An aspartate on a loop of the clostridial toxin YoeB lay among lysine, arginine and tyrosine side chains of a designed nanobody, in a site otherwise rich in glutamates. All structures and binding effects described here were predicted by a model, and none is an experimental finding.

Target sequence: MKLEYENPSVEKHFNDFNLMNRKIGKDLTRTTKKRHDQLKAAVNFSIYLSTGLGKPHPLYGNLKGCYWISITGNVRLVVEPDAENLDPASLKKCDSVIIKGVMDYHGQKHEWLIP

Starting nanobody, numbered sequentially along the chain: QVQLVESGGGSVQAGGSLRLSCAASGNTFSLYAMGWFRQAPGKEREGVAALSTKSGKTYYADSVKGRFTVSLDNAKNTVYLQMNSLKPEDTALYYCAAGETLSRIRLLAPGNFDYWGQGTQVTVSA

In silico complex, binder last:
């Protein structure tokens, strides 16, 4: 799929993995890069979901329309499929995704590690 | 800061065409979305068209699909709106808008845009 980035800070880190390493560490960066490459390789978002890679899960509330994709037990890659809605038919047509960032989901707290 | 200056508004008969321009200046490297909104008297501001400045992907309100085209000249930091087959219902004050995020750009929501021009009037007579 075509990958876009929500803002300059997100794009900067995904275009410079040395910068990402300094911000979140080598282990998180390696898995984040793997998820990024897996999304890039999938022809549409429905195909990515069918792989089960990173146990993709829809989000609700203020992140409605987004998915999280596991990096570690507590750290997630957050993505917005560029689709009308999250119905199966729409996701089969979804050929692009917006990378929103990397989040540390700990209990009831959400912390953006990237941006 | 970013400044947006619209031009190209005017009066035209139904079925006519106009081309709006919006020149962006200032810290334009932070802009990820650009687009056009309009407001008719007594109505809320509504999204018309937008694009990603990074991919060039375009988004249109259903009411303008097939008639309007949004485009970007990156070298000039200028977004255009080509308006064809104009209808009296297209009469409005047209605003250029720019945003620092792509988040939910498909919705064409005013709240996703950080910078606004002063608007240019488009009047379409029957």
């Amino acid at each position: 799929m075509k990958l876009e980035y929500e803002n300059p800070s997100v794009e900067k880190h995904f275009n410079d993995f040395n910068l990402m390493n300094r911000k979140i560490g080598k282990d998180l960066t390696r898995t984040t890069k793997k998820r990024h490459d897996q999304l890039k390789a999938a022809v549409n978002f429905s195909i990515y979901l069918s792989t089960g890679l990173g146990k993709p899960h829809p989000l609700y509330g203020n992140l409605k329309g987004c998915y999280w994709i596991s990096i570690t037990g507590n750290v997630r890659l957050v993505v917005e499929p560029d689709a009308e809605n999250l119905d199966p038919a729409s996701l089969k047509k979804c050929d692009s995704v917006i990378i929103k960032g990397v989040m540390d989901y700990h209990g009831q707290k959400h912390e953006w590690l990237i941006p | 800061q970013v400044q947006l200056v619209e031009s190209g508004g005017g009066s035209v008969q139904a079925g006519g065409s106009l081309r709006l321009s919006c020149a962006a200046s200032g810290n334009t490297f932070s802009l990820y979305a650009m687009g056009w909104f309009r407001q008719a008297p007594g109505k809320e501001r509504e999204g018309v068209a937008a694009l990603s400045t990074k991919s060039g992907k375009t988004y249109y309100a259903d009411s303008v699909k097939g008639r309007f085209t949004v485009s970007l000249d990156n070298a000039k930091n200028t977004v255009y709106l080509q308006m064809n087959s104009l209808k009296p219902e297209d009469t409005a004050l047209y605003y250029c808008a720019a945003g620092e995020t792509l988040s939910r750009i498909r919705l064409l929501a005013p709240g996703n845009f950080d910078y606004w021009g002063q608007g240019t009037q488009v009047t379409v007579s029957a």

That aspartate, target Asp82, formed salt bridges with binder Lys57 and Arg106 and a hydrogen bond with binder Tyr59. In the binder's CDR2, Ser52 and Ser55 hydrogen-bonded to target Glu4, while Tyr32 of CDR1 lay along target Tyr5 to Pro8, and Leu102 of CDR3 paired backbones with target Glu6. Each variant was made from the best design so far, called the reference.

Carrying E100T, R104Y and R106K, the binder was predicted to bind less well than the starting reference. Binder Arg104 had bonded through its backbone to target Glu80, Arg106 had held target Asp82 and Ala83, and Glu100 had only grazed the target. The variant could not be placed reliably. Losing arginines beside acidic residues may have hurt, but no mutation was isolated.

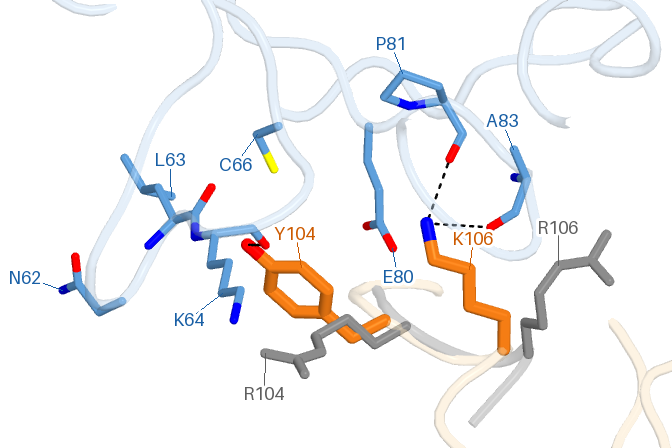
R104Y and R106K are shown with old side chains in gray, new ones in orange and target residues, including Lys64, Glu80 and Ala83, in blue. Throughout, dashed lines are the polar contacts of just the one model drawn; only those that persist from model to model count as bonds in the text.

With S30I, predicted binding came out about equal to the reference, which was retained. Serine and isoleucine at this CDR1 position both just brushed target Pro8, so the added hydrophobic surface apparently found little to cover.

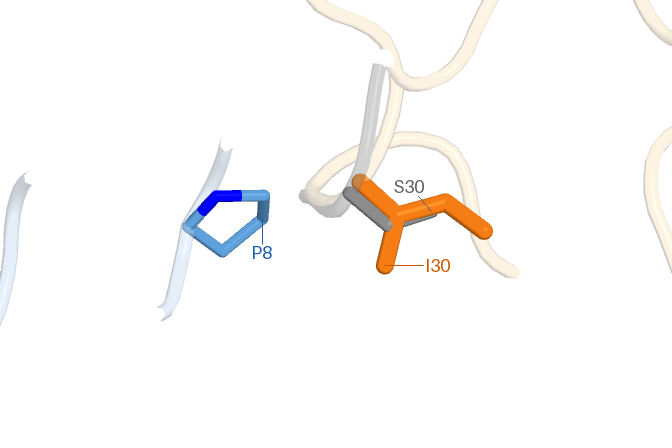
S30I is shown beside target Pro8.

For K54D, the computed verdict on binding was strongly unfavorable. Lys54 of CDR2 had sat at the edge of contact with target Glu4 and Glu11. No dependable pose emerged, but an aspartate there would plausibly be repelled by both glutamates.

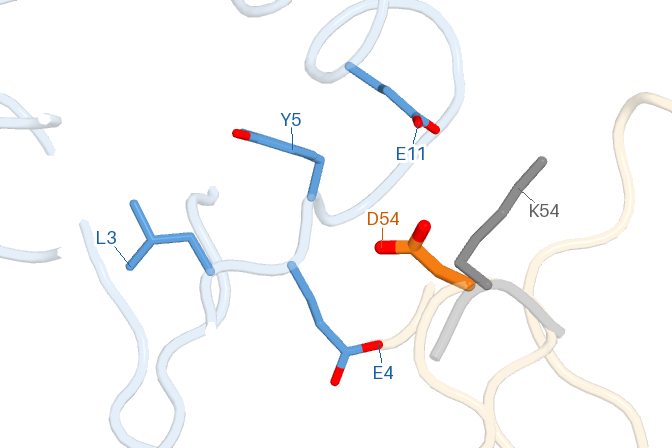
K54D is laid onto the earlier design's pose, near target Glu4 and Glu11.

Carrying K54R, the binder improved in predicted binding and became the reference. Arginine formed a salt bridge with target Glu11, which lysine had scarcely reached, probably because its longer side chain and broad guanidinium group met the carboxylate more easily. Binder Arg104 also gained a hydrogen bond to the backbone of target Lys64.

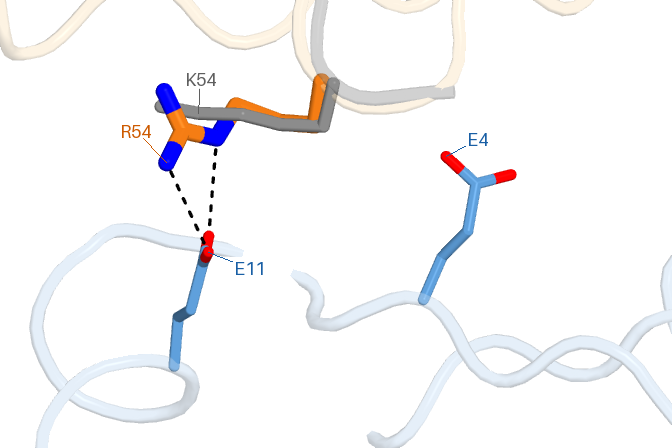
K54R is shown with target Glu4 and Glu11.

With S55N, modelled binding came out far weaker than for the reference. Asparagine still touched and hydrogen-bonded to target Glu4, but binder Ser52 lost its own bond to that glutamate. The larger amide may have disturbed an arrangement that suited small hydroxyls, a reminder to inspect a mutation's neighbors too.

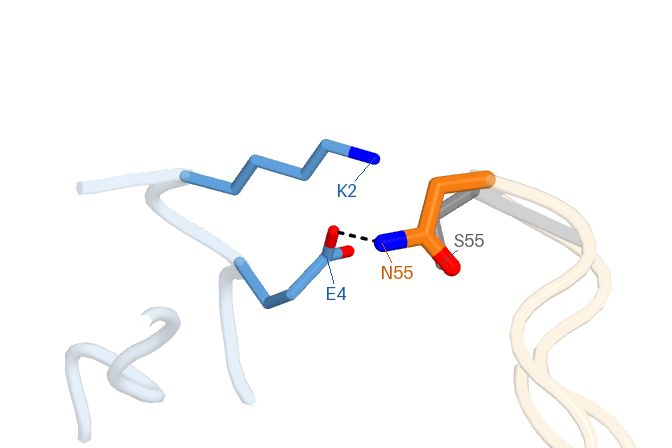
S55N is shown with target Lys2 and Glu4.

For L102T, the predicted verdict was strongly unfavorable. Binder Leu102 had rested against target Glu4 and Ile98 while pairing backbones with Glu6. The variant had no trustworthy pose, and threonine, shorter and more polar, probably could not cover the same surface.

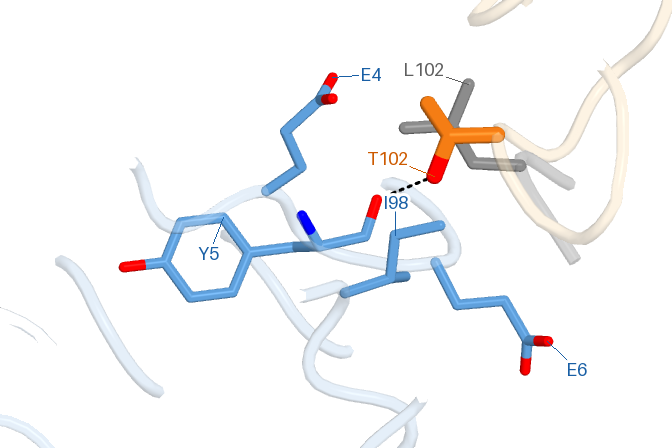
L102T is shown with target Glu4, Tyr5, Glu6 and Ile98.

Carrying F29S, S30D and R54I, the binder was predicted to be greatly impaired relative to the reference. Binder Phe29 had made no lasting contact and Ser30 very little, whereas Arg54 had paired with target Glu11. Removing that salt bridge while adding negative charge was a plausible cause, though the pose was uncertain and the effects could not be separated.

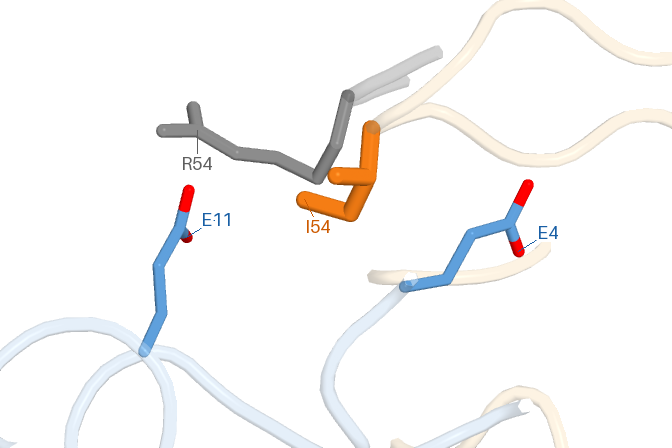
R54I is shown with target Glu4 and Glu11.

With R104L, computed binding came out far weaker. Binder Arg104 had bonded to the backbone of target Lys64 and, through its own backbone, to target Glu80. Leucine offers neither charge nor side-chain hydrogen bonds, which may explain why the variant found no settled position on this acidic surface.

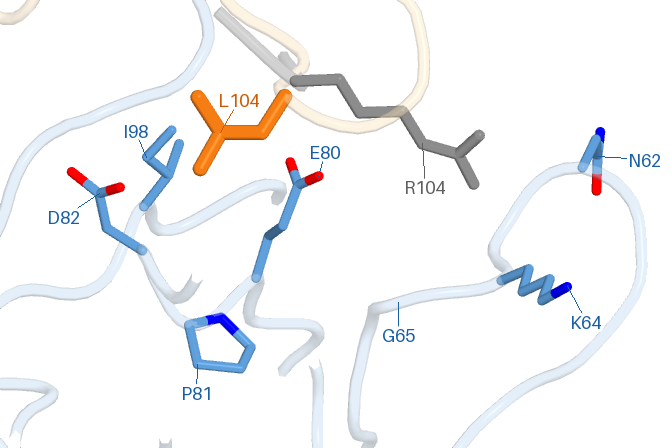
R104L is shown with target residues including Lys64, Glu80 and Asp82.

For Y32W, S55D and T101N together, the modelled verdict was strongly unfavorable. Binder Tyr32 had hydrogen-bonded to target Glu11, Ser55 to target Glu4, and Thr101 to the backbone of target Glu6. Tryptophan lacks the tyrosine hydroxyl, aspartate brings like charge toward a glutamate, and asparagine has a different reach from threonine. Without a reliable pose, any of these could have been responsible.

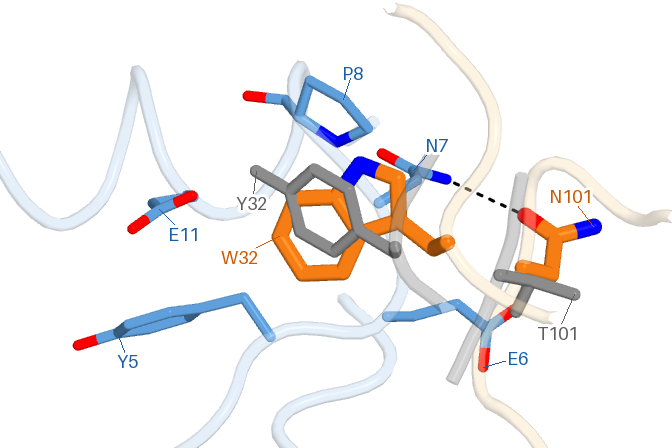
Y32W and T101N are shown with target Tyr5 to Pro8 and Glu11.

Carrying R54Y, S103Y and R104Y, the binder fell far below the reference in predicted binding. The mutations removed the arginines that had engaged target Glu11 and Lys64, along with a serine that had touched target Glu6 and bonded to target Lys100. Lost charge and added bulk were both possible causes, and the complex was too uncertain to distinguish them.

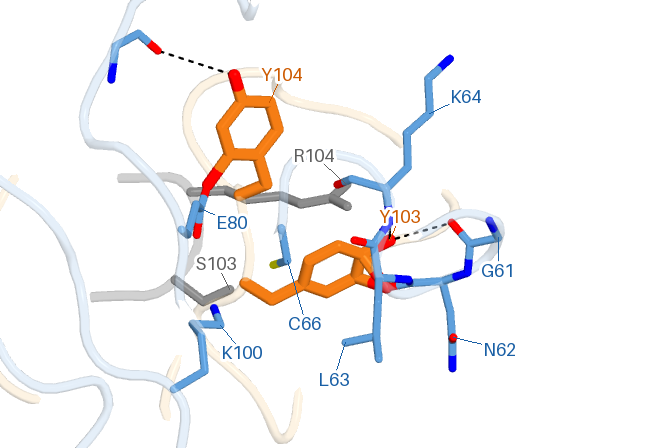
S103Y and R104Y are shown with target residues including Lys64, Glu80 and Lys100.

With F29S, I105M and A109S, predicted binding came out stronger, and this variant became the reference. Binder Ile105 had lacked a steady contact, but methionine lay against target Gly65 and bonded through its backbone to target Glu80. Binder positions 29 and 109 stayed out of steady contact. Elsewhere, binder Arg104 settled against target Glu80 and Asp82, and Thr101 against target Glu6, while binder Ser103 lost its contacts and Lys57 its bond to target Ser96. This suggested a reseating of CDR3, although methionine could not be given sole credit.

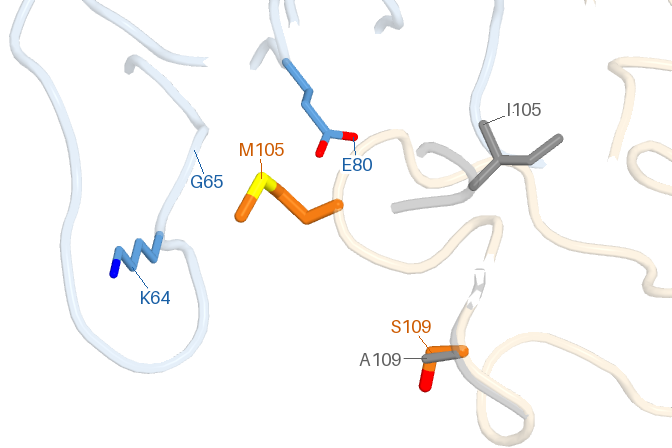
I105M and A109S are shown with target Lys64, Gly65 and Glu80, the old binder laid onto the new pose.

For L102S, the computed verdict was strongly unfavorable. Leucine had been covering target Glu4, Glu6 and Ile98, and the serine variant could not be placed with confidence. As with threonine, the backbone bond remained chemically possible, so the nonpolar side chain was probably needed to hold it in position.

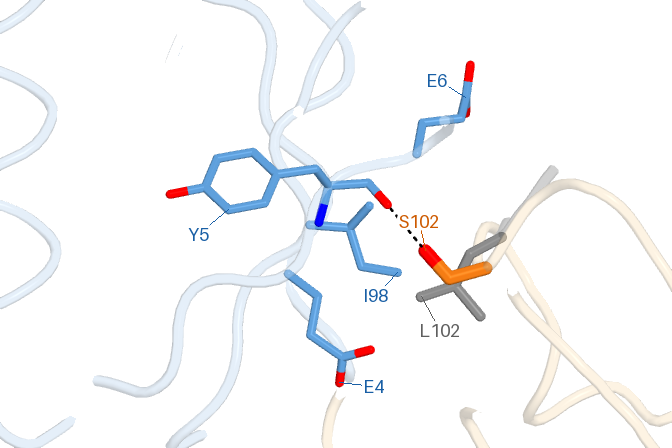
L102S is shown with target Glu4, Tyr5, Glu6 and Ile98.

Carrying R104F, the binder was impaired in predicted binding. Phenylalanine kept the backbone bond to target Glu80 and spread onto target Pro81, Val97 and Ile98, but gave up the salt bridge that arginine made with target Asp82 in this reference. Binder Lys57 gained a salt bridge to target Asp95, and Ser103 a hydrogen bond to target Glu80. Wider contact apparently did not repay the loss of a well-placed charge.

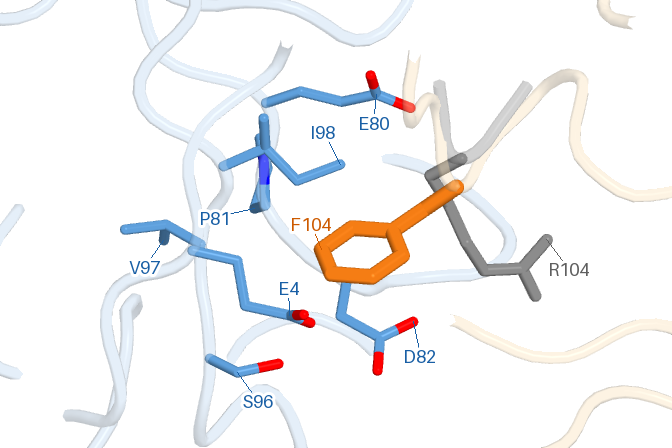
R104F is shown with target residues including Glu80, Pro81, Asp82 and Ile98.

With L31I, E100V and N112L, modelled binding came out stronger, and all were carried into the reference. Binder positions 31 and 112 had no persistent target contact before or after, and valine, like glutamate, only skimmed target Glu6 to Pro8. The contacts did not explain the gain, though removing a negative charge near an acidic site may have helped.

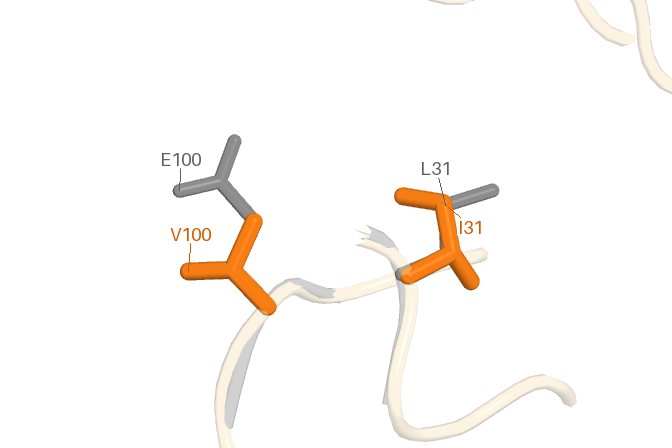
E100V and L31I are shown with no target residue close enough to draw.

For L102M, the predicted verdict was neutral, and leucine stayed. Methionine preserved the backbone pairing with target Glu6 and contact with target Glu6 and Ile98, though not Glu4. A nonpolar side chain of similar size seemed sufficient where small polar ones had not been.

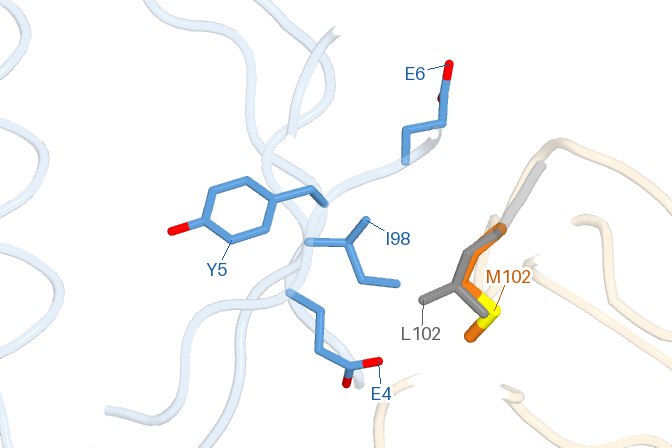
L102M is shown with target Glu4, Tyr5, Glu6 and Ile98.

Carrying L107I, the binder improved in computed binding and became the reference. Neither residue at this CDR3 position touched the target consistently, so the contacts offered no explanation. An effect of the different branching on loop shape was only a possibility.

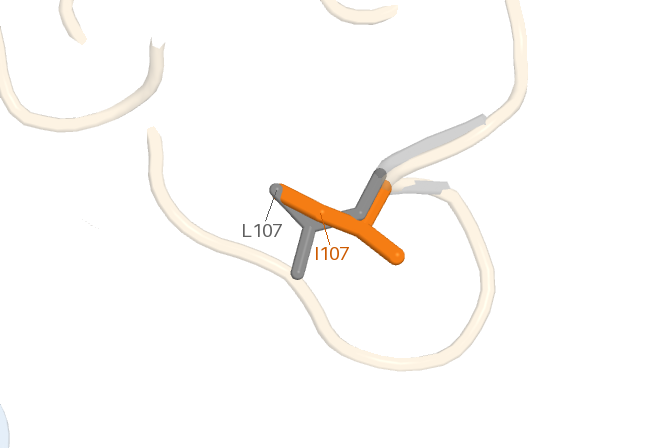
L107I is shown with no target residue close enough to draw.

With S52H, predicted binding came out weaker than for the reference. Histidine kept the hydrogen bond to target Glu4 and also pressed against it, but binder Ser55 lost its close fit there. As with S55N, enlarging one serine seemed to cost the other its contact.

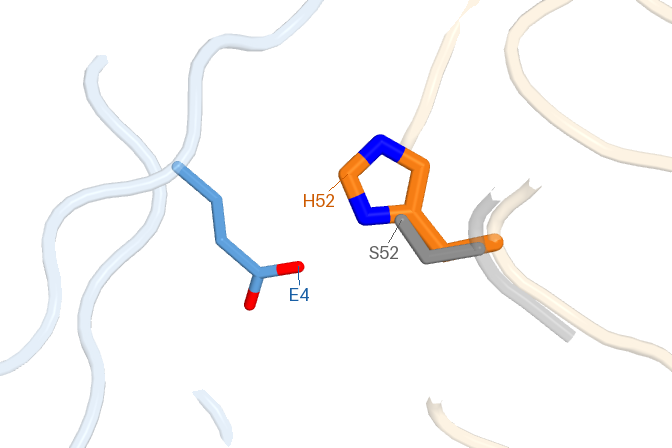
S52H is shown beside target Glu4.

The best design overall carried F29S, L31I, K54R, E100V, I105M, L107I, A109S and N112L. It was predicted to bind far better than the starting nanobody, with a confidently modelled interface.

Final sequence: QVQLVESGGGSVQAGGSLRLSCAASGNTSSIYAMGWFRQAPGKEREGVAALSTRSGKTYYADSVKGRFTVSLDNAKNTVYLQMNSLKPEDTALYYCAAGVTLSRMRILSPGLFDYWGQGTQVTVSA

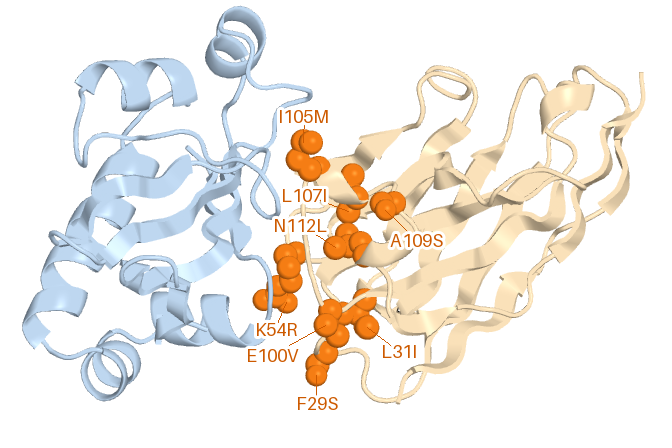
The whole final complex is shown with the target in pale blue, the binder in pale orange and side chains that differ from the start as orange spheres.

Against this acidic face of YoeB, the predictions favored well-placed positive charge: binder Arg54 for target Glu11, and binder Arg104 and Lys57 for target Asp82. They favored leucine or methionine at binder position 102, over target Ile98, and small serines at binder positions 52 and 55, around target Glu4. Binder Tyr32, Tyr59, Thr101 and Met105 completed the interface, although none was tested alone, and some gains came from mutations with little or no target contact. The changes to avoid, on these predictions, were an acid at binder position 54, a small polar residue at 102, a hydrophobic replacement for Arg104, and extra bulk at 52 or 55.